# Fitting a helical minibinder to a DUF4440 protein

A site that mixes oily and polar side chains poses an awkward chemical problem. Covering hydrophobic surface is usually rewarding, but any polar group buried along the way loses its water and needs a new partner. Our target, a DUF4440 domain-containing protein from Oxalobacteraceae, presents such a mixture, and the molecule that has to fit it is a helical minibinder of 84 residues.

Target sequence: MHDDEQAIRNLIASWIEASADGDVERLRLLMADDVVFLTPCQAPLRGRDAFMAVFEKGLQHYRIDARSEVREVRVVGDSAYCWTHLTVTITPTKTGLPMRRSGDALSFLQKQAGGNWVIVRDANMLMPEPAPAGSM

Starting binder: SEEERRMRELMRRIIEIIGGPNPDEEDKKEIVELLQELLRIDVAEAAGFVFYLPDYHDEYGDPGDEFMNRLLDALFVLVMRAFV

Co-folded model of the target and the binder:
């Protein structure tokens, strides 16, 4: 339990680092081939390849920095969920004007046969960040 | 499929606006709304189309390079919301 919980916390950290570093090979290892990403007001983004295509192309135009605060990790056998609060800053390389979004996210994870964990479903409620008042 | 036909209609309208006279602020708002509708149908296809737009504009389009770059920055932020 603690080993699995720590592995999931490490996965979240690896996701943040890989996204910031543009480490596409590392990021691919953190999700299932049939992963689904859910975001407000958009169709589900289905599949690791579809996600990576969007991400890789986006890195040509933007830098992504994120901070996560893990609120809860719950492991049930080979399945888990992770609740985080995310702050994501996207900076267009051309303008340098950062755009921040923050909000909660819920990730569902699965332990693979080799013992590693991957994200299989992810839902976020990231919204454009207003002035700091009201964030607490 | 009907979704594929709708997406082609939306894409065609966006290209029509970009390929016409210099877009005004109302045209820019329409483009954003059309892209948001694309994102509600298929995020991967919408992202691919958005990334196509710079190549199309550079080759065949208006010298309004600054406008296109700002439009793509705003539209890409919408697409990038799919990231965790």
């Amino acid at each position: 339990m603690h080993d699995d919980e720590q592995a999931i916390r490490n996965l979240i950290a690896s996701w943040i680092e890989a996204s910031a570093d543009g480490d596409v090979e590392r990021l691919r290892l953190l999700m299932a081939d049939d992963v689904v990403f859910l975001t407000p007001c958009q169709a589900p983004l289905r599949g690791r390849d579809a996600f990576m295509a969007v991400f890789e192309k986006g890195l040509q135009h933007y830098r992504i920095d994120a901070r996560s605060e893990v609120r809860e990790v719950r492991v049930v056998g080979d399945s888990a969920y992770c609740w985080t609060h995310l702050t994501v800053t996207i900076t267009p390389t051309k303008t340098g004007l950062p755009m921040r979004r923050s909000g909660d996210a819920l990730s569902f994870l699965q332990k693979q046969a080799g013992g590693n964990w991957v994200i299989v479903r992810d839902a976020n409620m990231l919204m454009p960040e207003p002035a700091p008042a009201g964030s607490m | 499929s009907e979704e594929e036909r709708r997406m082609r209609e939306l894409m065609r309208r966006i290209i029509e606006i970009i390929g016409g006279p210099n877009p005004d602020e109302e045209d820019k708002k329409e483009i954003v709304e059309l892209l948001q509708e694309l994102l509600r149908i298929d995020v991967a296809e919408a992202a691919g189309f958005v990334f196509y737009l710079p190549d199309y504009h550079d080759e065949y389009g208006d010298p309004g390079d600054e406008f296109m770059n700002r439009l793509l920055d705003a539209l890409f932020v919408l697409v990038m919301r799919a990231f965790v």

Every structure here is a computed model, and every effect on binding is estimated from those models rather than measured. Each mutant is built on, and compared with, the best design so far, called the baseline. The first baseline is the starting binder, which the modelling cannot place reliably on the target.

## 1. L78Q

Replacing Leu78, in the binder's fourth helix, with glutamine leaves predicted binding about the same. A hydrophobic side chain becomes a polar amide, but neither version has a dependable position on the target, so there are no contacts to compare. The baseline stays.

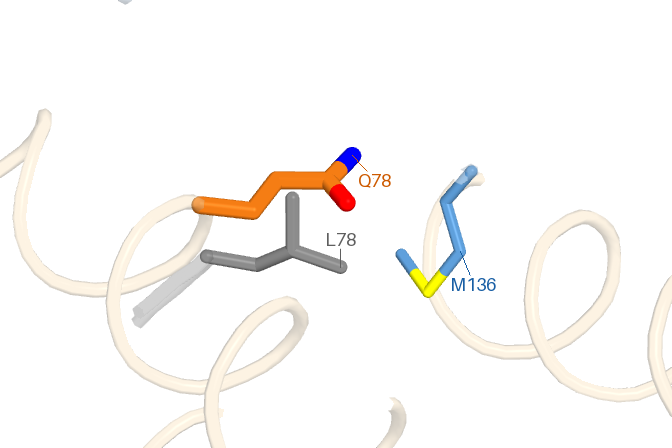
L78Q near target Met136, with the old side chain in gray, the new one in orange and the target in blue. Each close-up shows one of several predicted models, with close polar atoms joined by dashes; the text follows the consensus of the predictions, so the two can differ.

## 2. L78A

Alanine at the same position is predicted to be harmless, but no help. Trimming leucine to a methyl group leaves the docking just as uncertain, and Leu78 is retained.

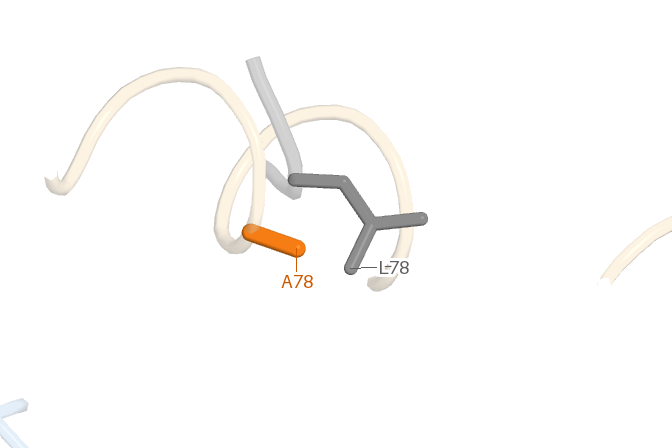
L78A, with no target residue close enough to be drawn.

## 3. L39F, V77L and A82Q

Together, L39F in the second helix, V77L in the fourth and A82Q in the binder's C-terminal tail are expected to have little effect on affinity. All three side chains grow, yet the binder still finds no clear placement. None is kept.

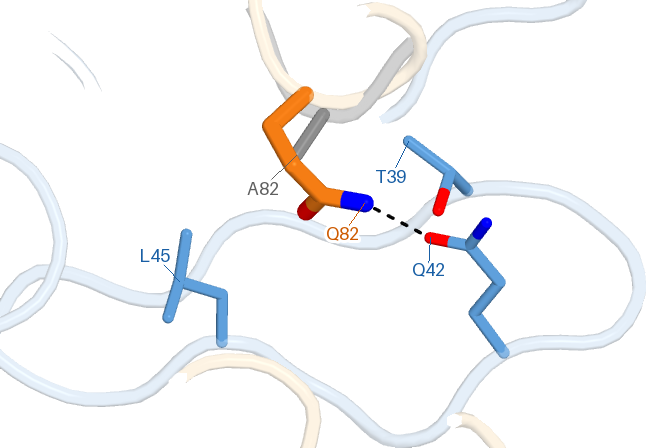
A82Q with target Thr39, Gln42 and Leu45.

## 4. V43M

V43M, in the third helix, is predicted to weaken binding. A compact, branched side chain gives way to a long, flexible one. With both complexes uncertain, contacts cannot explain the decline, and valine stays.

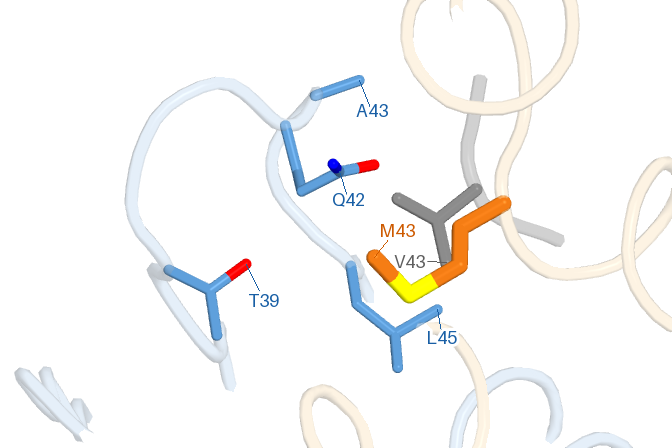
V43M with target Thr39, Gln42, Ala43 and Leu45.

## 5. F51H

Predicted binding is also weaker when binder Phe51, in the third helix, becomes histidine. The new ring is smaller and more polar, but without a trustworthy complex we cannot say what it faces. The replacement is dropped.

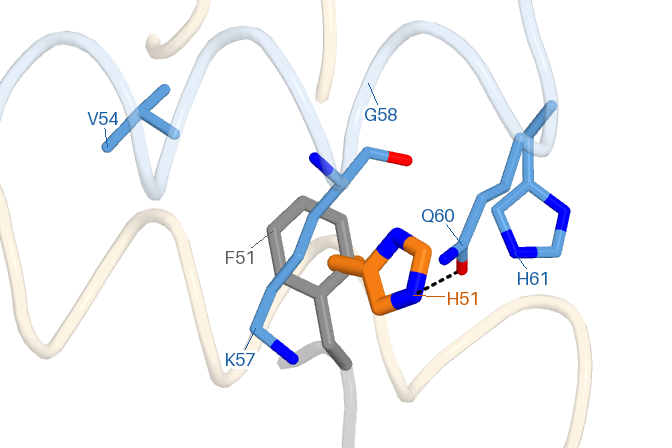
Binder F51H with target Val54, Lys57, Gly58, Gln60 and His61.

## 6. Q36K, R81Q and F83A

Combining Q36K in the second helix with R81Q and F83A in the tail is expected to enhance affinity. The binder now docks in a defined way, with its Gln81 against target Arg101 and its Ala83 against target Val54. Binder Lys36 makes no consistent contact.

Removing a positive charge near target Arg101 may relieve repulsion, although this mutant cannot separate the three effects. All three replacements enter the new baseline.

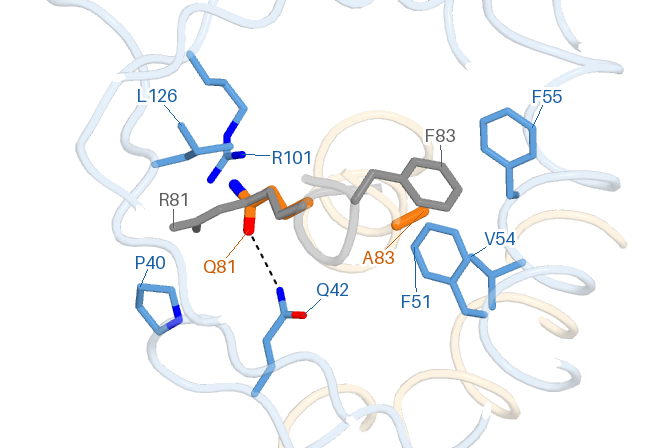
R81Q and F83A among target residues including Gln42, Phe51, Val54 and Arg101.

## 7. L39Y

L39Y, in the second helix, is predicted to diminish binding. In the baseline, binder Leu39 rests against target Gln42 and forms a backbone-to-backbone hydrogen bond with target Ala43. With tyrosine, the docking becomes uncertain again, perhaps because the ring does not fit where the two backbones meet. Leucine stays.

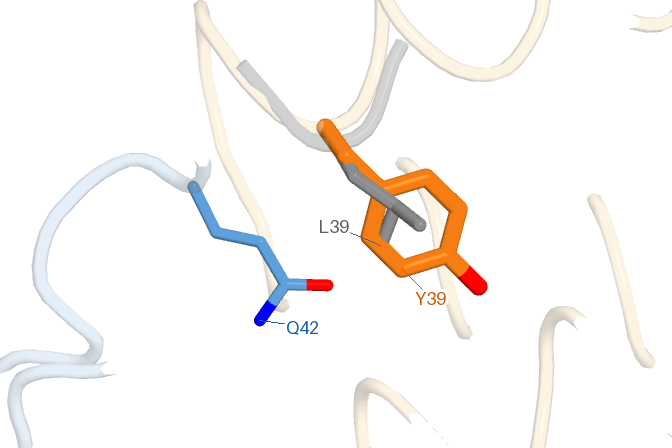
L39Y beside target Gln42.

## 8. R40Y, F51W and M80Y

Predicted binding is much weaker with R40Y in the second helix, F51W in the third and M80Y in the tail. Beforehand, binder Arg40 only grazes the target loop from Cys41 to Ala43. Binder Phe51 lies against target Lys57, Gly58 and His61, while binder Met80 meets target Ile64 and Ile90.

The mutant has no reliable placement and is set aside. Its large rings may crowd surfaces that already fit, but no single replacement can be blamed.

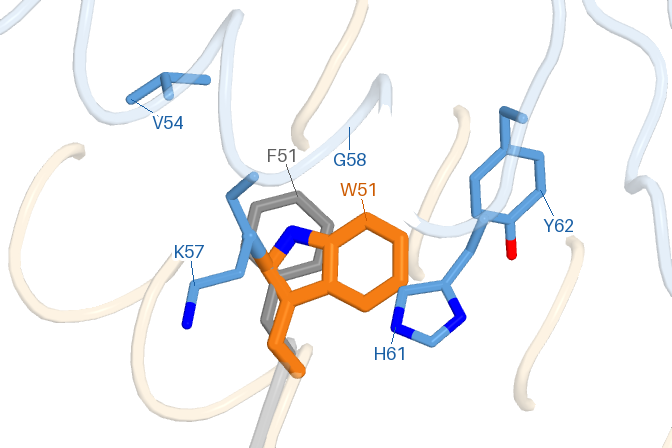
Binder F51W with target Val54, Lys57, Gly58, His61 and Tyr62.

## 9. L39M

Methionine in place of binder Leu39 is expected to reduce affinity sharply. The defined docking is lost, leaving no dependable counterpart to leucine's contacts with target Gln42 and Ala43. Since a flexible hydrophobic chain and an aromatic ring both fare poorly, leucine's branched shape may matter more than oiliness alone. The baseline holds.

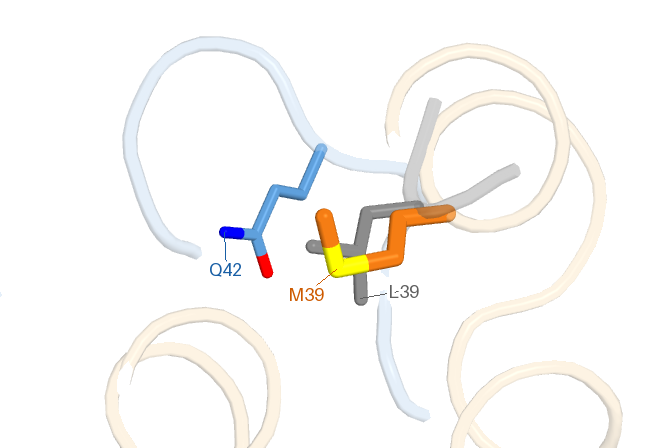
L39M beside target Gln42.

## 10. A47L

A47L, in the third helix, is predicted to be very harmful. Binder Ala47 sits against target Val54, whereas the leucine mutant cannot be positioned with confidence. A likely reading is that the two helices leave room for a methyl group and little more. Alanine is retained.

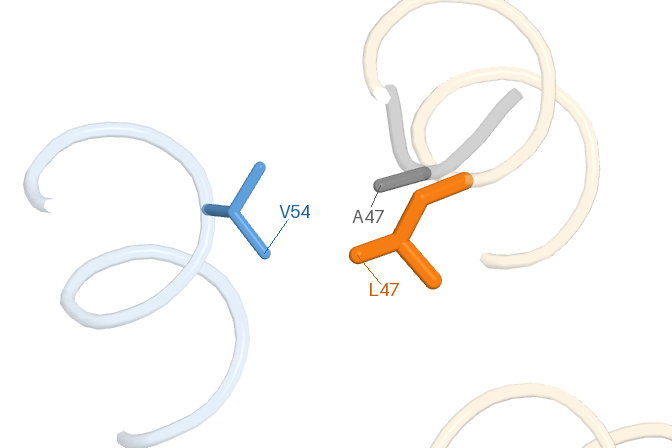
A47L beside target Val54.

## 11. A83F

Restoring phenylalanine in the tail with A83F makes little difference to predicted binding. Alanine touches target Val54, while the ring also reaches target Leu45 and Phe51. Elsewhere, the binder's own Phe51 gains contact with target Tyr62.

Broader contact evidently need not improve a design. The result also suggests that F83A was not essential to the gain in mutant 6. The baseline keeps Ala83.

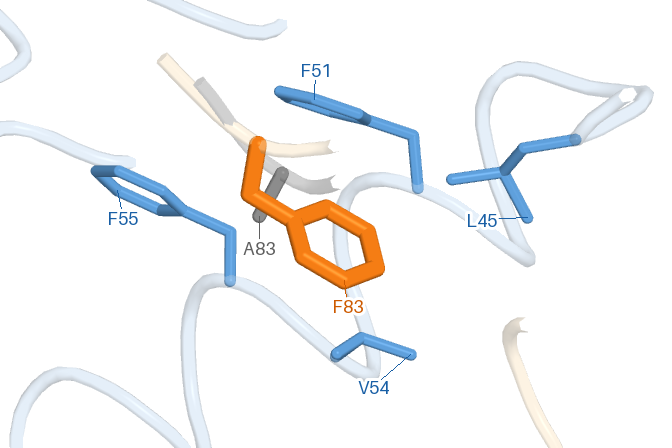
A83F with target Leu45, Phe51, Val54 and Phe55.

## 12. A82P

A82P, one position earlier in the tail, is predicted to boost binding greatly. Binder Ala82 only brushes target Phe37, Thr39, Gln42, Leu45 and Phe51. With proline the binder shifts, and the new ring settles against target Arg101 and Leu126.

Other contacts change too. Binder Phe51 gains target Tyr62, and binder Val77 forms a backbone hydrogen bond to target Arg101. Target Val88 now meets binder Met80 and loses binder Val84.

Proline restricts backbone rotation and offers a small nonpolar surface, so it may hold the tail in a shape that suits the site. A82P joins the baseline.

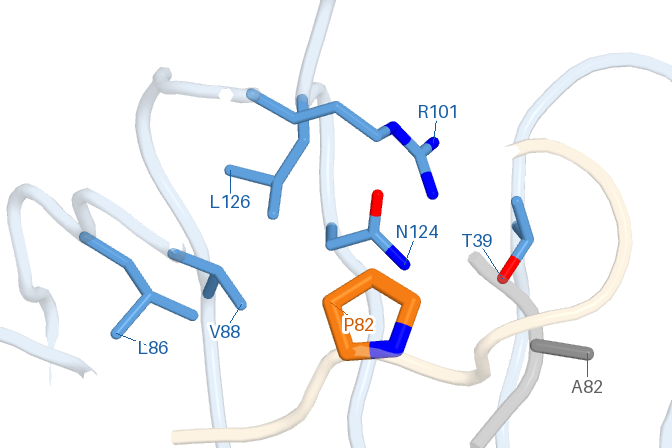
A82P with target residues including Val88, Arg101 and Leu126, the old binder overlaid on the new pose.

## 13. M11R, A83V and V84F

M11R in the first helix, with A83V and V84F at the tail's tip, is predicted to weaken binding severely. Binder position 11 has no steady target contact in either form. Binder Ala83 lies against target Trp15 and Phe37, whereas valine meets target Phe51 and Val54.

Binder Val84 nestles among target Ile12, Trp15 and Ile119, with backbone hydrogen bonds to target Ser68 and Asp122. Phenylalanine contacts target Ile64 instead. Binder Phe51 also loses target His61 and Tyr62, despite some new contacts elsewhere. The enlarged tip may no longer fit its pocket, though the replacements are not tested separately. None is kept.

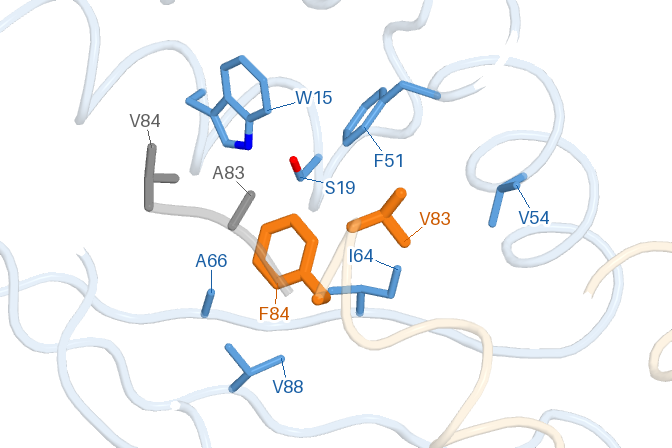
V84F and A83V with target residues including Trp15, Phe51, Val54 and Ile64, the old binder overlaid on the new pose.

## 14. N69S, A74D and A83F

Predicted binding is far weaker when N69S and A74D, both in the fourth helix, accompany A83F. Binder Asn69 hydrogen-bonds to target Lys94, but the shorter serine merely skims target Thr95. Binder Ala74 lightly touches target Met99, and aspartate finds no lasting partner.

Binder Phe83 lies against target Leu45, Phe51, Val54 and Phe55 instead of Trp15 and Phe37. The binder shifts, and its Val77 loses target Ile90. The ring tolerated in mutant 11 may suit the proline-containing tail less well, but either helix replacement could also be responsible. The baseline is unchanged.

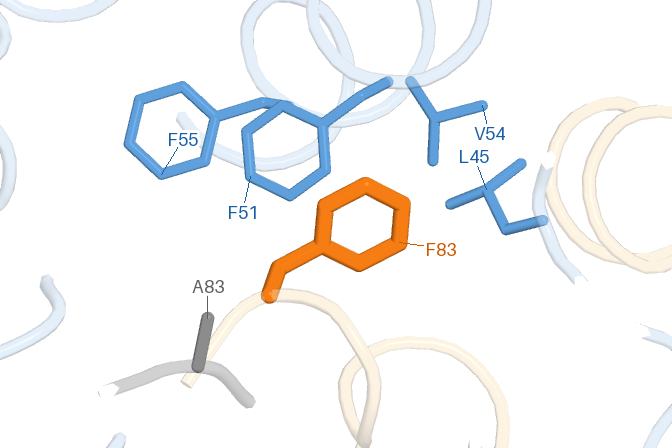
A83F with target Leu45, Phe51, Val54 and Phe55, the old binder overlaid on the new pose.

## 15. D42L, P54D and N69Y

D42L in a connecting loop, P54D in the third helix and N69Y in the fourth are together expected to reduce affinity greatly. Binder Asp42 and Pro54 make only glancing contact with target Ala43 and His61, respectively, while binder Asn69 bonds to target Lys94.

The mutant has no clear docking and is dropped. Losing that hydrogen bond or disturbing the binder's own shape could contribute, but the cause is unresolved.

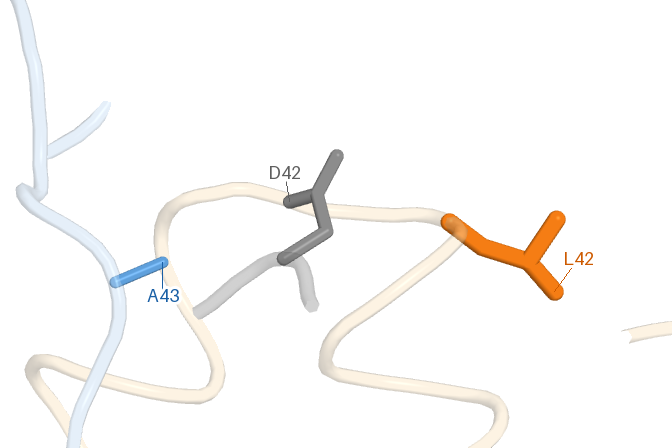
D42L near target Ala43, with the mutant laid onto the earlier design's pose.

## 16. F76D

F76D, in the fourth helix, is predicted to be highly harmful. Binder Phe76 presses against the rings of target His61 and Tyr62, and with aspartate the complex becomes uncertain. A short carboxylate probably cannot cover that surface, and it is costly to pull out of water. Phenylalanine stays.

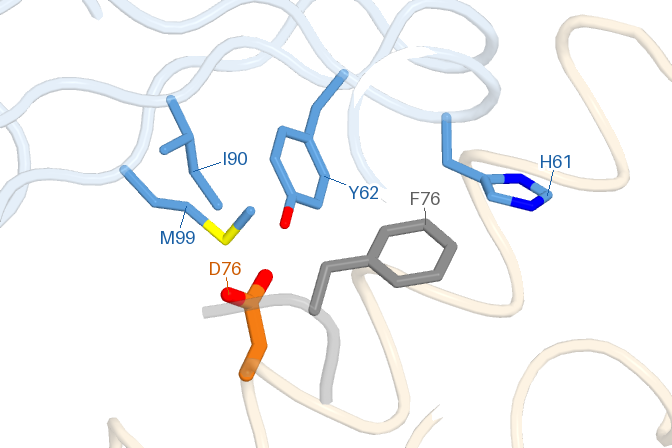
F76D with target His61, Tyr62, Ile90 and Met99, the mutant laid onto the earlier design's pose.

## 17. A83M

On its own, A83M is predicted to diminish binding. Methionine gives up alanine's place against target Trp15 and Phe37 for target Phe51, Val54 and Phe55. Binder Gln81 gains hydrogen bonds to target Arg101 and Asn124, but those from binder Asn69 to target Lys94 and from binder Val77 to target Arg101 disappear.

As in mutants 13 and 14, a larger residue after binder Pro82 ends up on a different patch, suggesting that alanine's spot has little spare room. Alanine is kept.

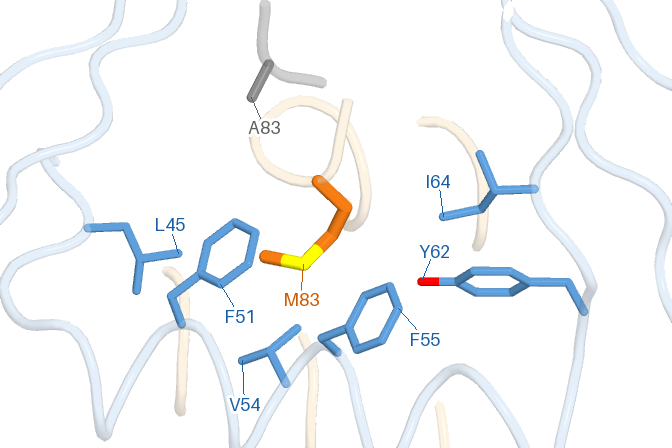
A83M with target residues including Phe51, Val54 and Phe55, the old binder overlaid on the new pose.

## 18. D73V

D73V, in the fourth helix, is predicted to weaken binding substantially. Binder Asp73 contacts target Pro92 and Thr95 and hydrogen-bonds to the latter. Valine keeps target Pro92 and reaches Met99, but its side chain cannot form that bond.

The binder shifts, its Val77 losing the bond to target Arg101 and its Met80 leaving target Val88. The bond from binder Asn69 to target Lys94 goes too. Aspartate may help align the helix along this target loop, and it stays.

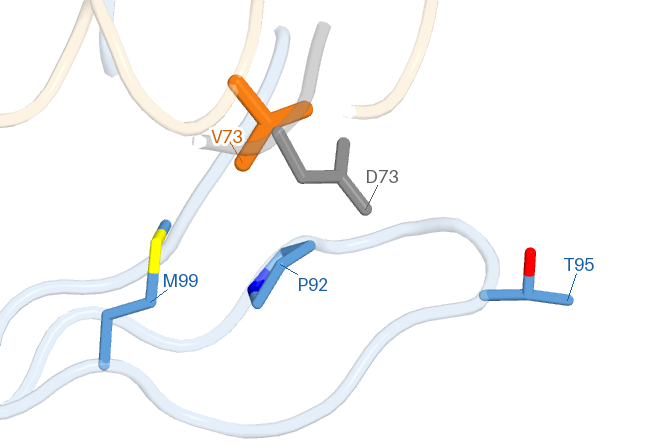
D73V with target Pro92, Thr95 and Met99.

## What this target wants from a binder

The best design is mutant 12, which carries Q36K, R81Q, A82P and F83A. Its interface is modelled with confidence, and its predicted binding is far stronger than that of the starting binder.

Final binder: SEEERRMRELMRRIIEIIGGPNPDEEDKKEIVELLKELLRIDVAEAAGFVFYLPDYHDEYGDPGDEFMNRLLDALFVLVMQPAV

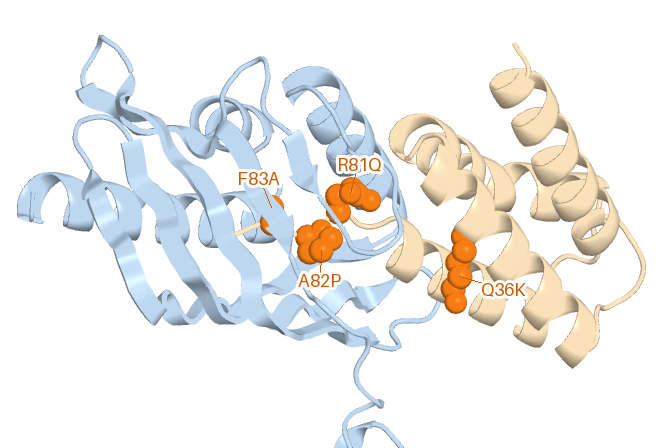
The whole final complex, with the target in pale blue, the binder in pale orange and side chains that differ from the start as orange spheres.

The predictions favor a compact, constrained tail. Binder Pro82, the clearest single improvement, rests on target Arg101 and Leu126. A small Ala83 follows it against target Trp15 and Phe37, and binder Val84 fits among target Ile12, Trp15 and Ile119. Just before them, the binder's neutral Gln81 hydrogen-bonds to target Gln42, though its individual contribution is untested.

Elsewhere they favor hydrophobic side chains of matching shape: binder Leu39 by target Gln42, binder Ala47 against target Val54, and the binder's aromatic Phe51 and Phe76 around target His61 and Tyr62. Binder Val77 and Met80 cover target Ile90 and make backbone hydrogen bonds to target Arg101. The target loop bearing Lys94 and Thr95 appears to prefer polar partners, supplied by binder Asn69, Asp73 and a salt bridge from Asp58.

The models argue against added bulk at binder position 47, or at 83 once Pro82 is present. They also disfavor tyrosine or methionine at binder position 39, histidine at 51, aspartate in place of the ring at 76, and trading the hydrogen-bonding aspartate at 73 for a nonpolar valine.